Biochemist: The target is an NADH:ubiquinone oxidoreductase intermediate-associated protein 30 domain-containing protein from Chalcidoidea: MMLFDFTKPNAVDQLQSWHESSDTVREVGQSKAALVLQRSQLFQRAVFFALLNPQPNGAGFAGVRAPVAWDLRGRRELRLRYRARGQIERYKVVLRHRGQHSNDDVEYEQIFRVRNEDESMGEFREARLALADFKPYWRGRDQPQAPPLDLEHVSMIGLQVFGGVYMDYKQSGVGSMEIDAIWADEADDSN

The starting design is a 65-residue minibinder: MLDIAALLRLLAMLLQAGGEKSKKLAESGYEFIVDFFRDNDDDDDDNDDEIEEFKRQYEEIKRRQ

This is the structural model for those sequences.
């Protein structure tokens, strides 16, 4: 099930729904991100750029998000085709459900690690994020009593980098992620 | 061809924040984006024009500091 295909001509319209969600919405935040279209004669894709400047304790984030209306019932994984560069090694995918879009809402998170390419023409990779592994958080803290992610009413997707304030791993600096597509597992072939 | 305006706004906001860390991050971001343009050269001459326009506009933003 294709969710975003940034290699197609309609990617311009799709990117219009994506908006920055970074710690600079707070007066002390100094991190920025953008999701932009890259188009050449040979290819087209989205590029996520992040400039992550967390507080010394690791508080801070930069990201982008889009409102969606997905029914992912029967799907197993969210997948991204990507190529990463720079100083950022851990990326977070965020989902919200039931019409929720606000930073004040519970978010369902999964972190994946990337291998940053040294070469300009490194291979694209596939991130595979089990839908069952998205865990609820609110303002960086576990929310184990939150309801399960409602796969029928997925209402927001986000891509975020973070300083790691409550984690053993800290990160900061500049990075990019080229993204060709975001999709879910196909339905079985029982049709 | 990247969206130069979006990237310049991103860098400009960091420069306007006025701190040494934000300024240094903006310069690092600028260099990274320039290198990103160069690393993704696919023999597309339009890409070279965009790199030079991006550089020119970034220097103008800095000069207005």
């Amino acid at each position: 099930m294709m969710l975003f295909d940034f290699t197609k001509p309609n990617a311009v319209d799709q990117l219009q729904s994506w908006h920055e969600s970074s710690d600079t919405v707070r007066e002390v935040g100094q991190s920025k991100a953008a999701l932009v279209l890259q188009r050449s004669q040979l290819f087209q894709r989205a590029v996520f750029f992040a400039l992550l400047n967390p507080q010394p304790n690791g508080a801070g984030f930069a990201g982008v998000r889009a409102p969606v209306a997905w029914d992912l019932r029967g799907r197993r994984e969210l997948r991204l085709r990507y190529r990463a560069r720079g100083q950022i090694e851990r990326y977070k995918v965020v989902l919200r459900h039931r019409g929720q879009h606000s930073n004040d809402d519970v978010e369902y998170e999964q972190i994946f690690r990337v291998r940053n390419e040294d070469e300009s023409m490194g291979e694209f990779r596939e991130a595979r994020l089990a839908l069952a592994d998205f865990k609820p958080y609110w303002r960086g803290r576990d929310q184990p009593q939150a309801p399960p992610l409602d796969l029928e009413h997925v209402s927001m997707i986000g891509l975020q980098v973070f300083g790691g304030v409550y984690m053993d791993y800290k990160q900061s600096g500049v990075g990019s992620m080229e993204i060709d597509a975001i999709w879910a597992d196909e339905a079985d072939d029982s049709n | 061809m990247l969206d130069i305006a979006a990237l310049l706004r991103l860098l400009a906001m960091l420069l306007q924040a006025g701190g040494e860390k934000s300024k240094k991050l903006a310069e690092s971001g600028y260099e990274f984006i320039v290198d990103f343009f160069r690393d993704n050269d696919d023999d597309d001459d339009d890409n070279d024009d965009e790199i030079e326009e991006f550089k020119r506009q970034y220097e103008e933003i800095k000069r207005r500091q």

Where do they meet?

Structural biologist: Mostly on the target's strands. The binder's first helix lays Leu7, Leu10 and Leu14 across a surface including target Ala34, Phe49 and Leu51. Its second helix sets Phe32 and Phe36 against target Phe49, while binder Asp39 forms a salt bridge with target Arg85. All structures and outcomes here are computed predictions, untested by experiment.

Biochemist: With that design as the parent, which way would binding move on adding Ala6Leu, Leu25Ile and Asp39Glu?

Structural biologist: Sharply downward, the prediction says. Binder Leu6 gains packing against target Ala34 and Val36, and position 25 still meets target Leu51 and Asn53. However, the longer Glu39 loses the salt bridge and approaches target Glu119, a like charge, while binder Leu10 loses target Leu51. These changes may contribute, but no mutation can be blamed individually.

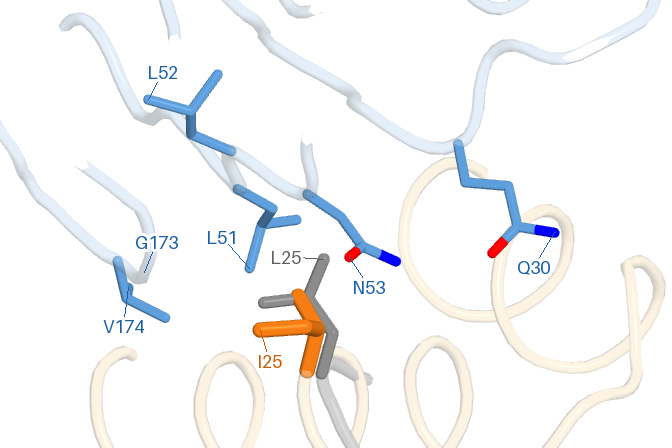
Leu25Ile near target Leu51 and Asn53, with the old side chain gray, the new one orange and target residues blue. Here and below, any dashes link polar atoms that lie close in one sampled model; the text goes by what most predictions agree on, which may be fewer bonds.

Biochemist: Is the Asp49Lys mutant a better, worse or equivalent binder?

Structural biologist: Equivalent, as modelled. This third-helix position makes no lasting target contact with either charge, so the parent stays.

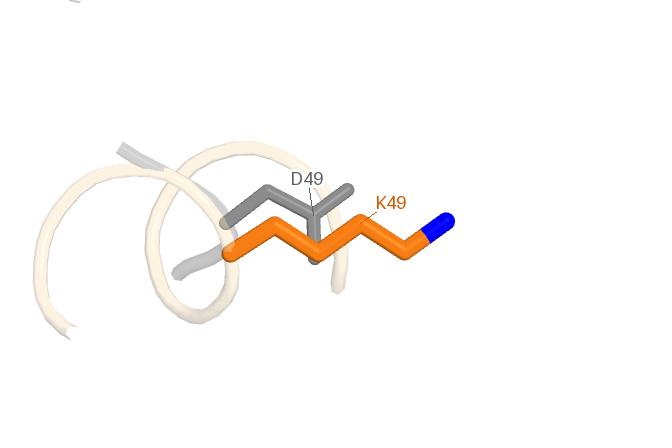
Asp49Lys, with no target residue near enough to show.

Biochemist: What does Phe32Gln do to binding?

Structural biologist: Decline, and a large one is predicted. The binder's ring lies against target Phe49, Arg85, Gly86, Val174, Gly175 and Ser176, whereas glutamine keeps only Val174. Binder Leu2 also loses target Phe49, and binder Asn40 its hydrogen bond to target Arg85. A flexible amide probably cannot cover this patch as a flat ring does.

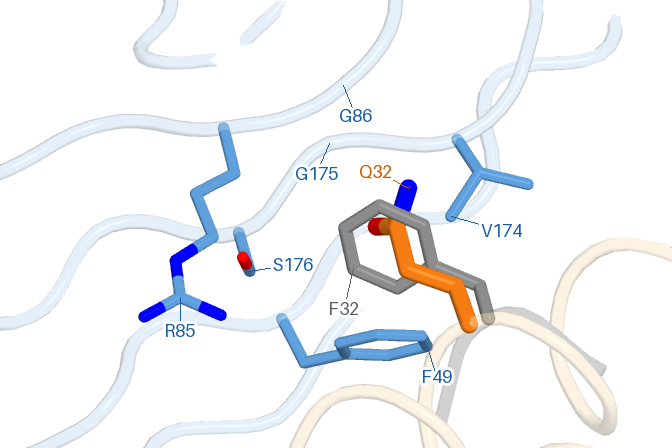
Phe32Gln among target Phe49, Arg85 and Val174.

Biochemist: Would you label Leu10Ile beneficial, detrimental or neutral?

Structural biologist: Beneficial in the prediction, and this mutant becomes the parent. Both side chains reach from the first helix to target Lys32, Ala33, Ala34 and Leu51. Isoleucine branches closer to the backbone and might fit more snugly, but the unchanged contacts don't explain the gain.

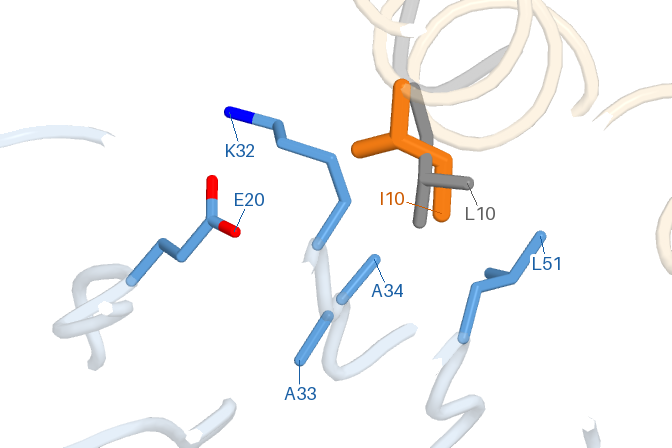
Leu10Ile beside target Lys32, Ala33, Ala34 and Leu51.

Biochemist: Would you expect Asp41Ser to help the binder engage?

Structural biologist: No, predicted engagement is unaffected. The position lies in the loop after the second helix, and neither residue holds on to the target. Asp41 stays.

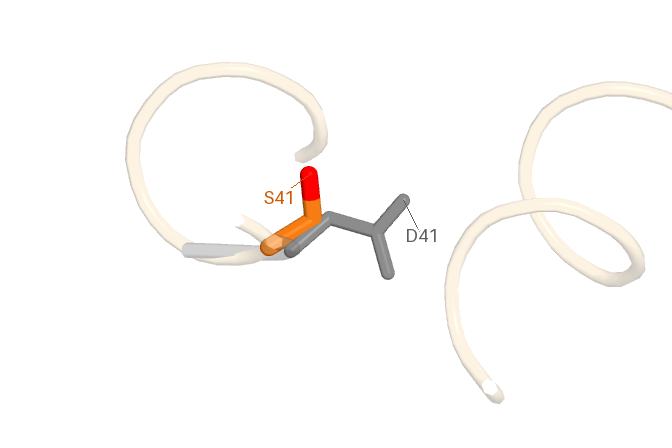
Asp41Ser, with no target residue in range.

Biochemist: If the parent acquires Lys24Asp, where does binding go?

Structural biologist: Probably nowhere; the prediction stays flat. Neither residue at this second-helix position steadily touches the target. Elsewhere, binder Phe36 picks up target Ser176 and binder Asp39 gains a backbone hydrogen bond with target Ser120, without evident benefit. The mutation isn't kept.

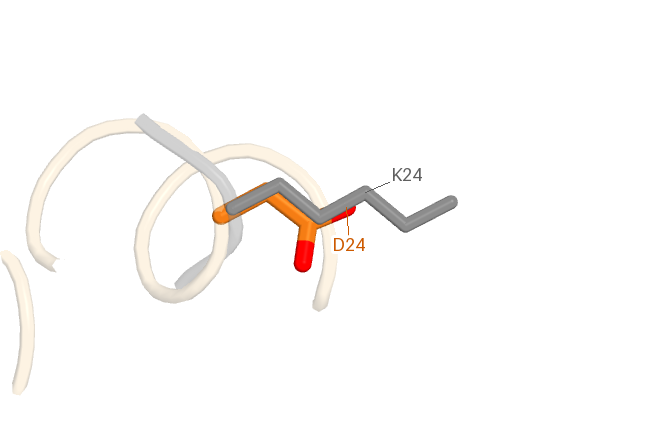
Lys24Asp, with no target residue close by.

Biochemist: How does Glu50Gln compare: better, worse or equivalent?

Structural biologist: Equivalent, by computation. It removes a charge from the third helix at a spot that engages the target neither before nor after. The parent is unchanged.

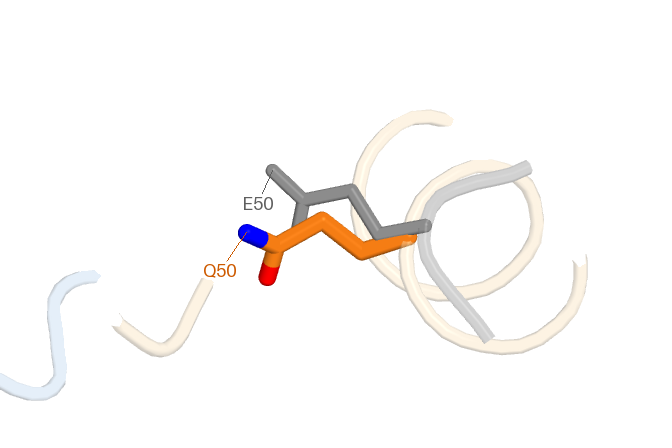
Glu50Gln, too far from the target for its residues to appear.

Biochemist: Sum up the binding effect of Gly19Thr, Phe32His and Asp43Gly together.

Structural biologist: None to speak of is predicted, so they aren't adopted. Binder His32 gives up target Gly86 and Gly175 but keeps Phe49, Arg85, Val174 and Ser176, adding a hydrogen bond to that serine. Histidine is polar like glutamine yet aromatic, which suggests that the ring matters. In the binder's loops, Thr19 grazes target Gln30 and Gly43 drops a faint contact with target Leu42.

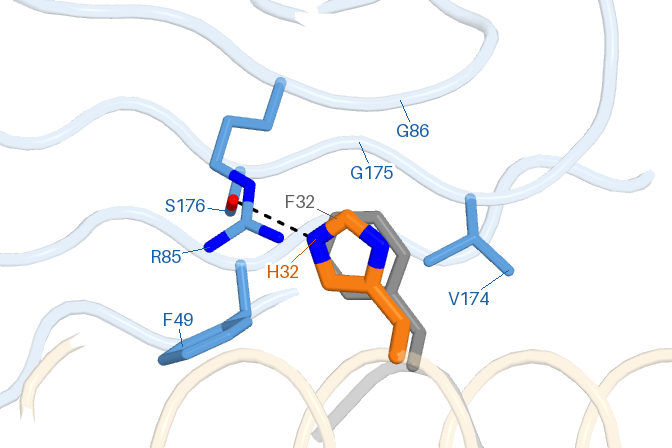
Phe32His among target Phe49, Arg85, Val174 and Ser176.

Biochemist: Which label fits Asp3Glu, Leu7Phe and Asp39Glu?

Structural biologist: Detrimental, strongly so in the prediction. Binder Glu3 still touches target Val36, and Glu39 keeps the salt bridge this time. The bulkier Phe7 retains target Phe49 but trades Val36 for Ala34. Meanwhile binder Met1 loses its backbone hydrogen bond with target Arg39, and binder Leu2 leaves target Gln38 and Phe49. Added bulk may dislodge the binder's N-terminus, though the cause isn't isolated.

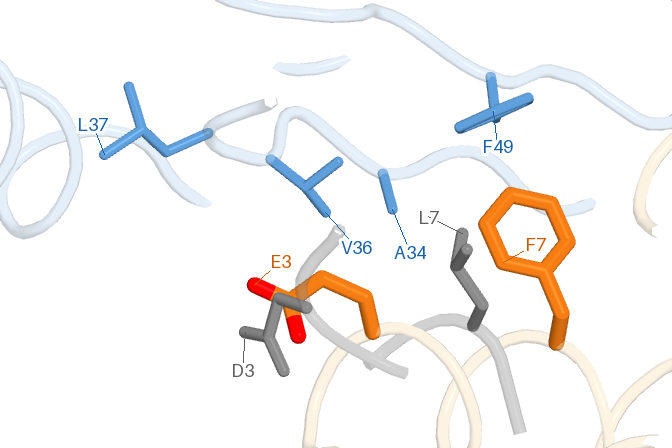
Leu7Phe and Asp3Glu near target Ala34, Val36 and Phe49.

Biochemist: Should Gly19Thr, Asp42Gly and Glu50Asn help?

Structural biologist: No, modelled engagement is about the same, and the parent stands. None of these positions had a steady contact. Now binder Thr19 and Gly42 just brush target Gln30 and Leu42 respectively, while Asn50 stays clear. Binder Lys21 also reaches target Asn53 and the backbone of Pro54, to no apparent advantage.

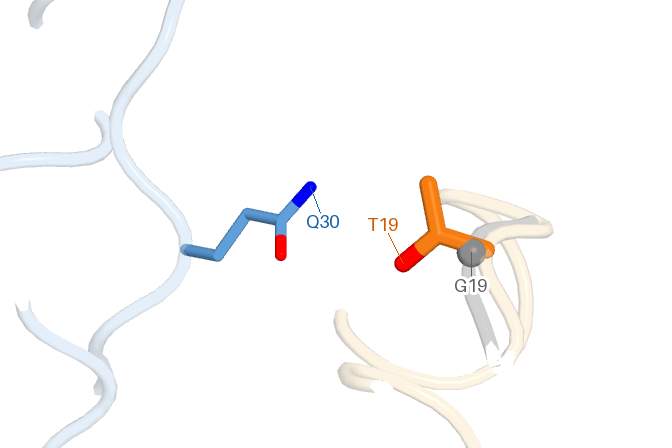
Gly19Thr near target Gln30.

Biochemist: Suppose the parent takes Ile10Thr, Leu25Ser and Asp39Tyr. Which direction then?

Structural biologist: Most likely downward, with a large predicted loss. Binder Thr10 keeps target Lys32 but loses Ala33, Ala34 and Leu51. Where Leu25 rested against target Leu51, Asn53 and Gly173, serine only skims the surface. Tyr39 touches target Arg85 but has no charge to pair with it. Binder Leu14 and Phe36 lose contacts too, though Asp3 and Lys21 gain some. Stripping hydrophobic cover from target Leu51 and removing the salt bridge could both matter.

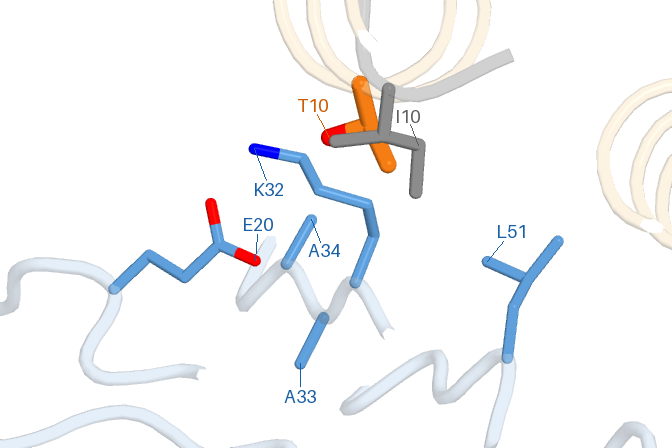
Ile10Thr beside target Lys32, Ala33, Ala34 and Leu51.

Biochemist: Evaluate Gly19Thr on its own.

Structural biologist: An equivalent binder is predicted. Threonine makes glancing contact with target Gln30 where glycine had nothing steady, apparently too little to matter. Gly19 remains.

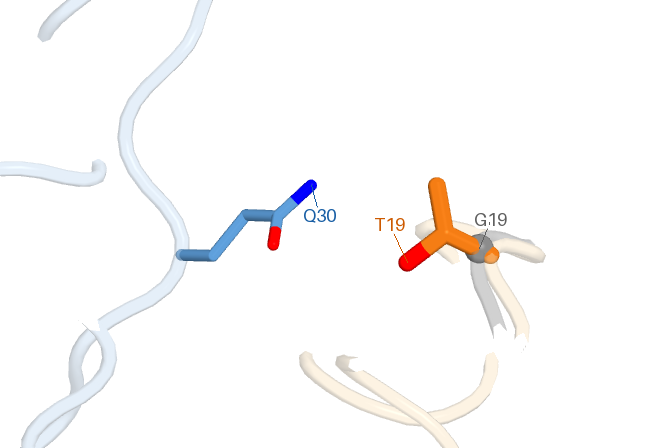
Gly19Thr alongside target Gln30.

Biochemist: What is your word for Ala6Ser, Leu14Met and Phe36Met?

Structural biologist: Decline, a steep one as computed. Binder Phe36 spans target Gln38, Val47, Phe49, Arg85 and Glu178, while methionine reaches only Val47. Position 6 remains marginal, and Met14 keeps target Lys32 and Leu51 while adding Ser31. Binder Asn40 gains target Phe43, but binder Leu2 loses target Phe49. Losing the broad ring is the likeliest cause, although the mutations aren't separated.

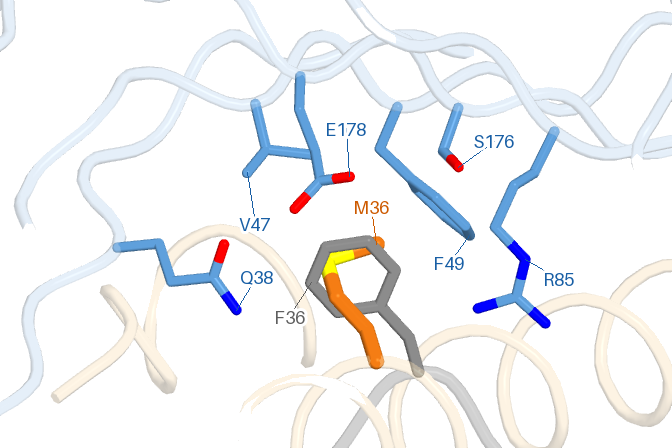
Phe36Met among target Gln38, Val47, Phe49 and Glu178.

Biochemist: Are Leu14Met, Phe32Leu and Asp43Glu beneficial, detrimental or neutral?

Structural biologist: Detrimental, by a wide predicted margin. Binder Leu32 keeps target Phe49, Gly175 and Ser176 but loses Arg85, Gly86 and Val174. Binder positions 14 and 10 both lose target Lys32, and Glu43 no longer grazes target Leu42. Binder Leu2 and Phe36 also shed contacts, while Lys21 and Ser28 gain some. Hydrophobicity alone may not suffice at position 32, though Leu14Met is in this mutant and the previous one and could share the blame.

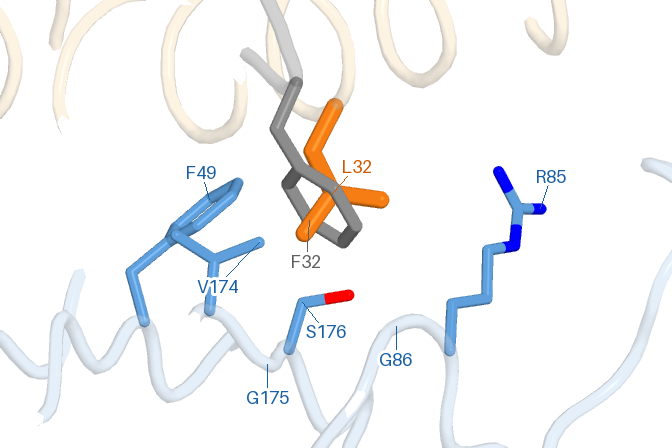
Phe32Leu among target Phe49, Arg85, Gly175 and Ser176.

Biochemist: Would Gln16Glu, Ser22Thr and Asp35Lys aid engagement?

Structural biologist: No, it looks unaffected in the prediction. Binder Thr22 preserves serine's hydrogen bond to target Gln30, packs against that residue and adds a bond to target Asn53, so either hydroxyl side chain seems acceptable. Positions 16 and 35 have no steady partners before or after. The parent stays.

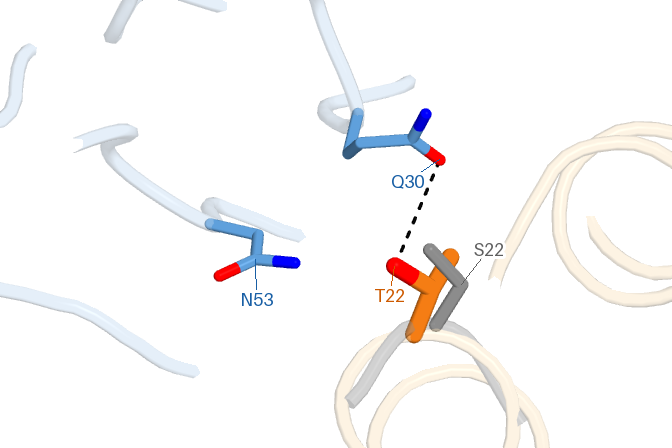
Ser22Thr near target Gln30 and Asn53.

Biochemist: Which way would Glu27Gln move binding?

Structural biologist: It is expected to stay level. This second-helix position has no persistent target contact as either acid or amide, and the mutation isn't carried forward.

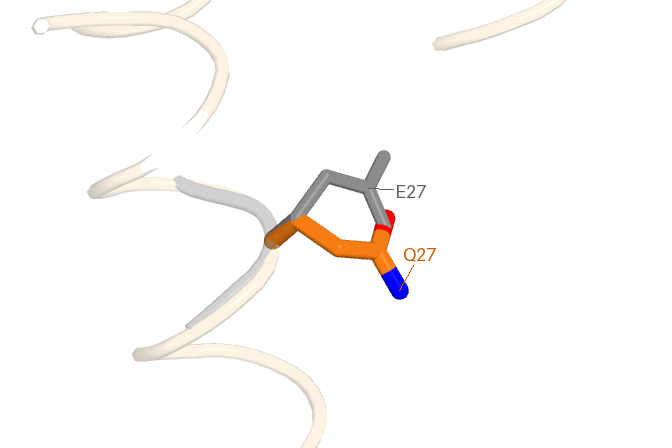
Glu27Gln, with no target residue nearby to draw.

Biochemist: Do Met13Ala, Phe32His and Phe37Met give a better, worse or equivalent binder?

Structural biologist: A better binder is predicted, and it becomes the parent. Binder Ala13 still touches target Lys32 despite its smaller size. His32 again exchanges contact with target Gly86 and Gly175 for a hydrogen bond to Ser176. Position 37 has no steady target contact either way. Since Phe32His was also part of a neutral mutant, the hydrogen bond can't simply take the credit. The other mutations might alter how the binder's helices settle, but the contacts leave that open.

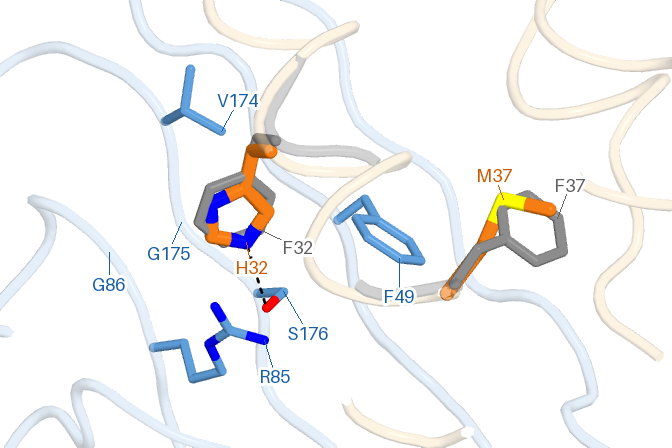
Phe32His and Phe37Met, with target Phe49, Arg85, Val174 and Ser176.

Biochemist: Briefly, what is the binding consequence of Leu2Ile, Leu25Ile and His32Phe?

Structural biologist: Essentially none, as modelled, so the parent is retained. Binder Ile2 keeps target Val36 and Phe49 but loses Gln38, and Ile25 keeps target Leu51 and Asn53 but loses Gly173. Phe32 recovers the target glycines at the cost of the hydrogen bond. Binder Leu14 and Asn40 gain target Gln30 and Gln38 respectively. Either ring seems workable at position 32, though opposing effects could be cancelling.

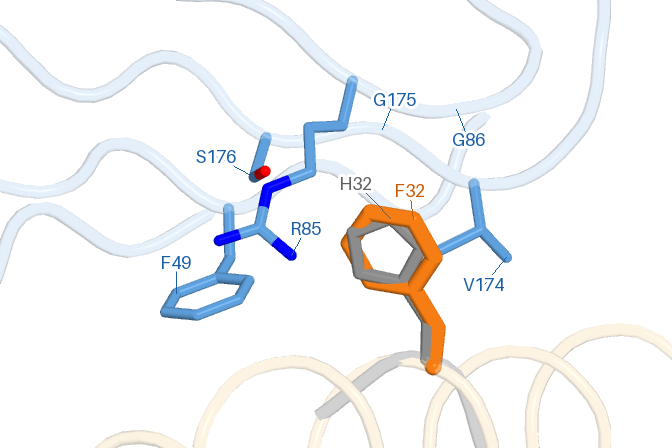
His32Phe among target Phe49, Gly86, Gly175 and Ser176.

Biochemist: Which design comes out best overall?

Structural biologist: The one carrying Leu10Ile, Met13Ala, Phe32His and Phe37Met, which has a confidently modelled interface and is predicted to bind better than the start: MLDIAALLRILAALLQAGGEKSKKLAESGYEHIVDFMRDNDDDDDDNDDEIEEFKRQYEEIKRRQ

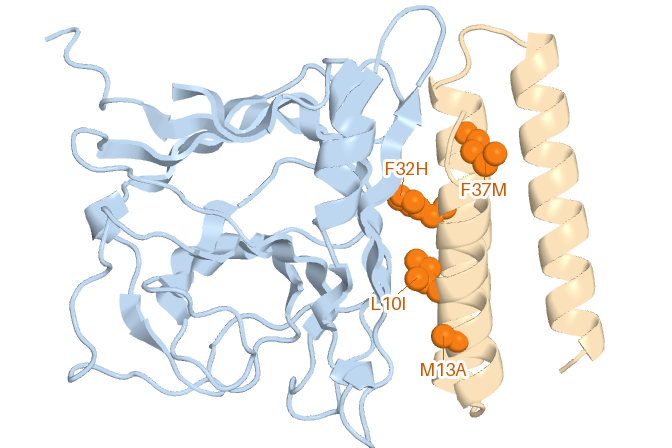
The final complex, with the target pale blue, the binder pale orange and side chains that differ from the start as orange spheres.

Biochemist: So what does this target want from a binder?

Structural biologist: The predictions favor hydrophobic cover over target Phe49 and Leu51. Binder Leu2, Leu7, Ile33 and Phe36 gather around the former, and Ile10, Leu14 and Leu25 around the latter, with isoleucine preferred to leucine at position 10. Position 32 appears to need a ring, either histidine or phenylalanine, and position 36 probably benefits from its ring too.

Around that core, the favored design has a backbone hydrogen bond from binder Met1 to target Arg39, a hydroxyl at position 22 for target Gln30, and Asp39 paired with target Arg85. Its loop residues Asp42 and Asp43 also form hydrogen bonds around target Gln41, though earlier mutants tolerated glycine at either position.

The clearest thing to avoid is glutamine at position 32. With less certainty, because they came in combinations, the predictions also disfavor leucine at 32, methionine at 14 or 36, phenylalanine at 7, small polar residues at 10 and 25, and replacing Asp39. Changing charge away from the interface, at binder positions 24, 27, 41, 49 or 50, makes little predicted difference.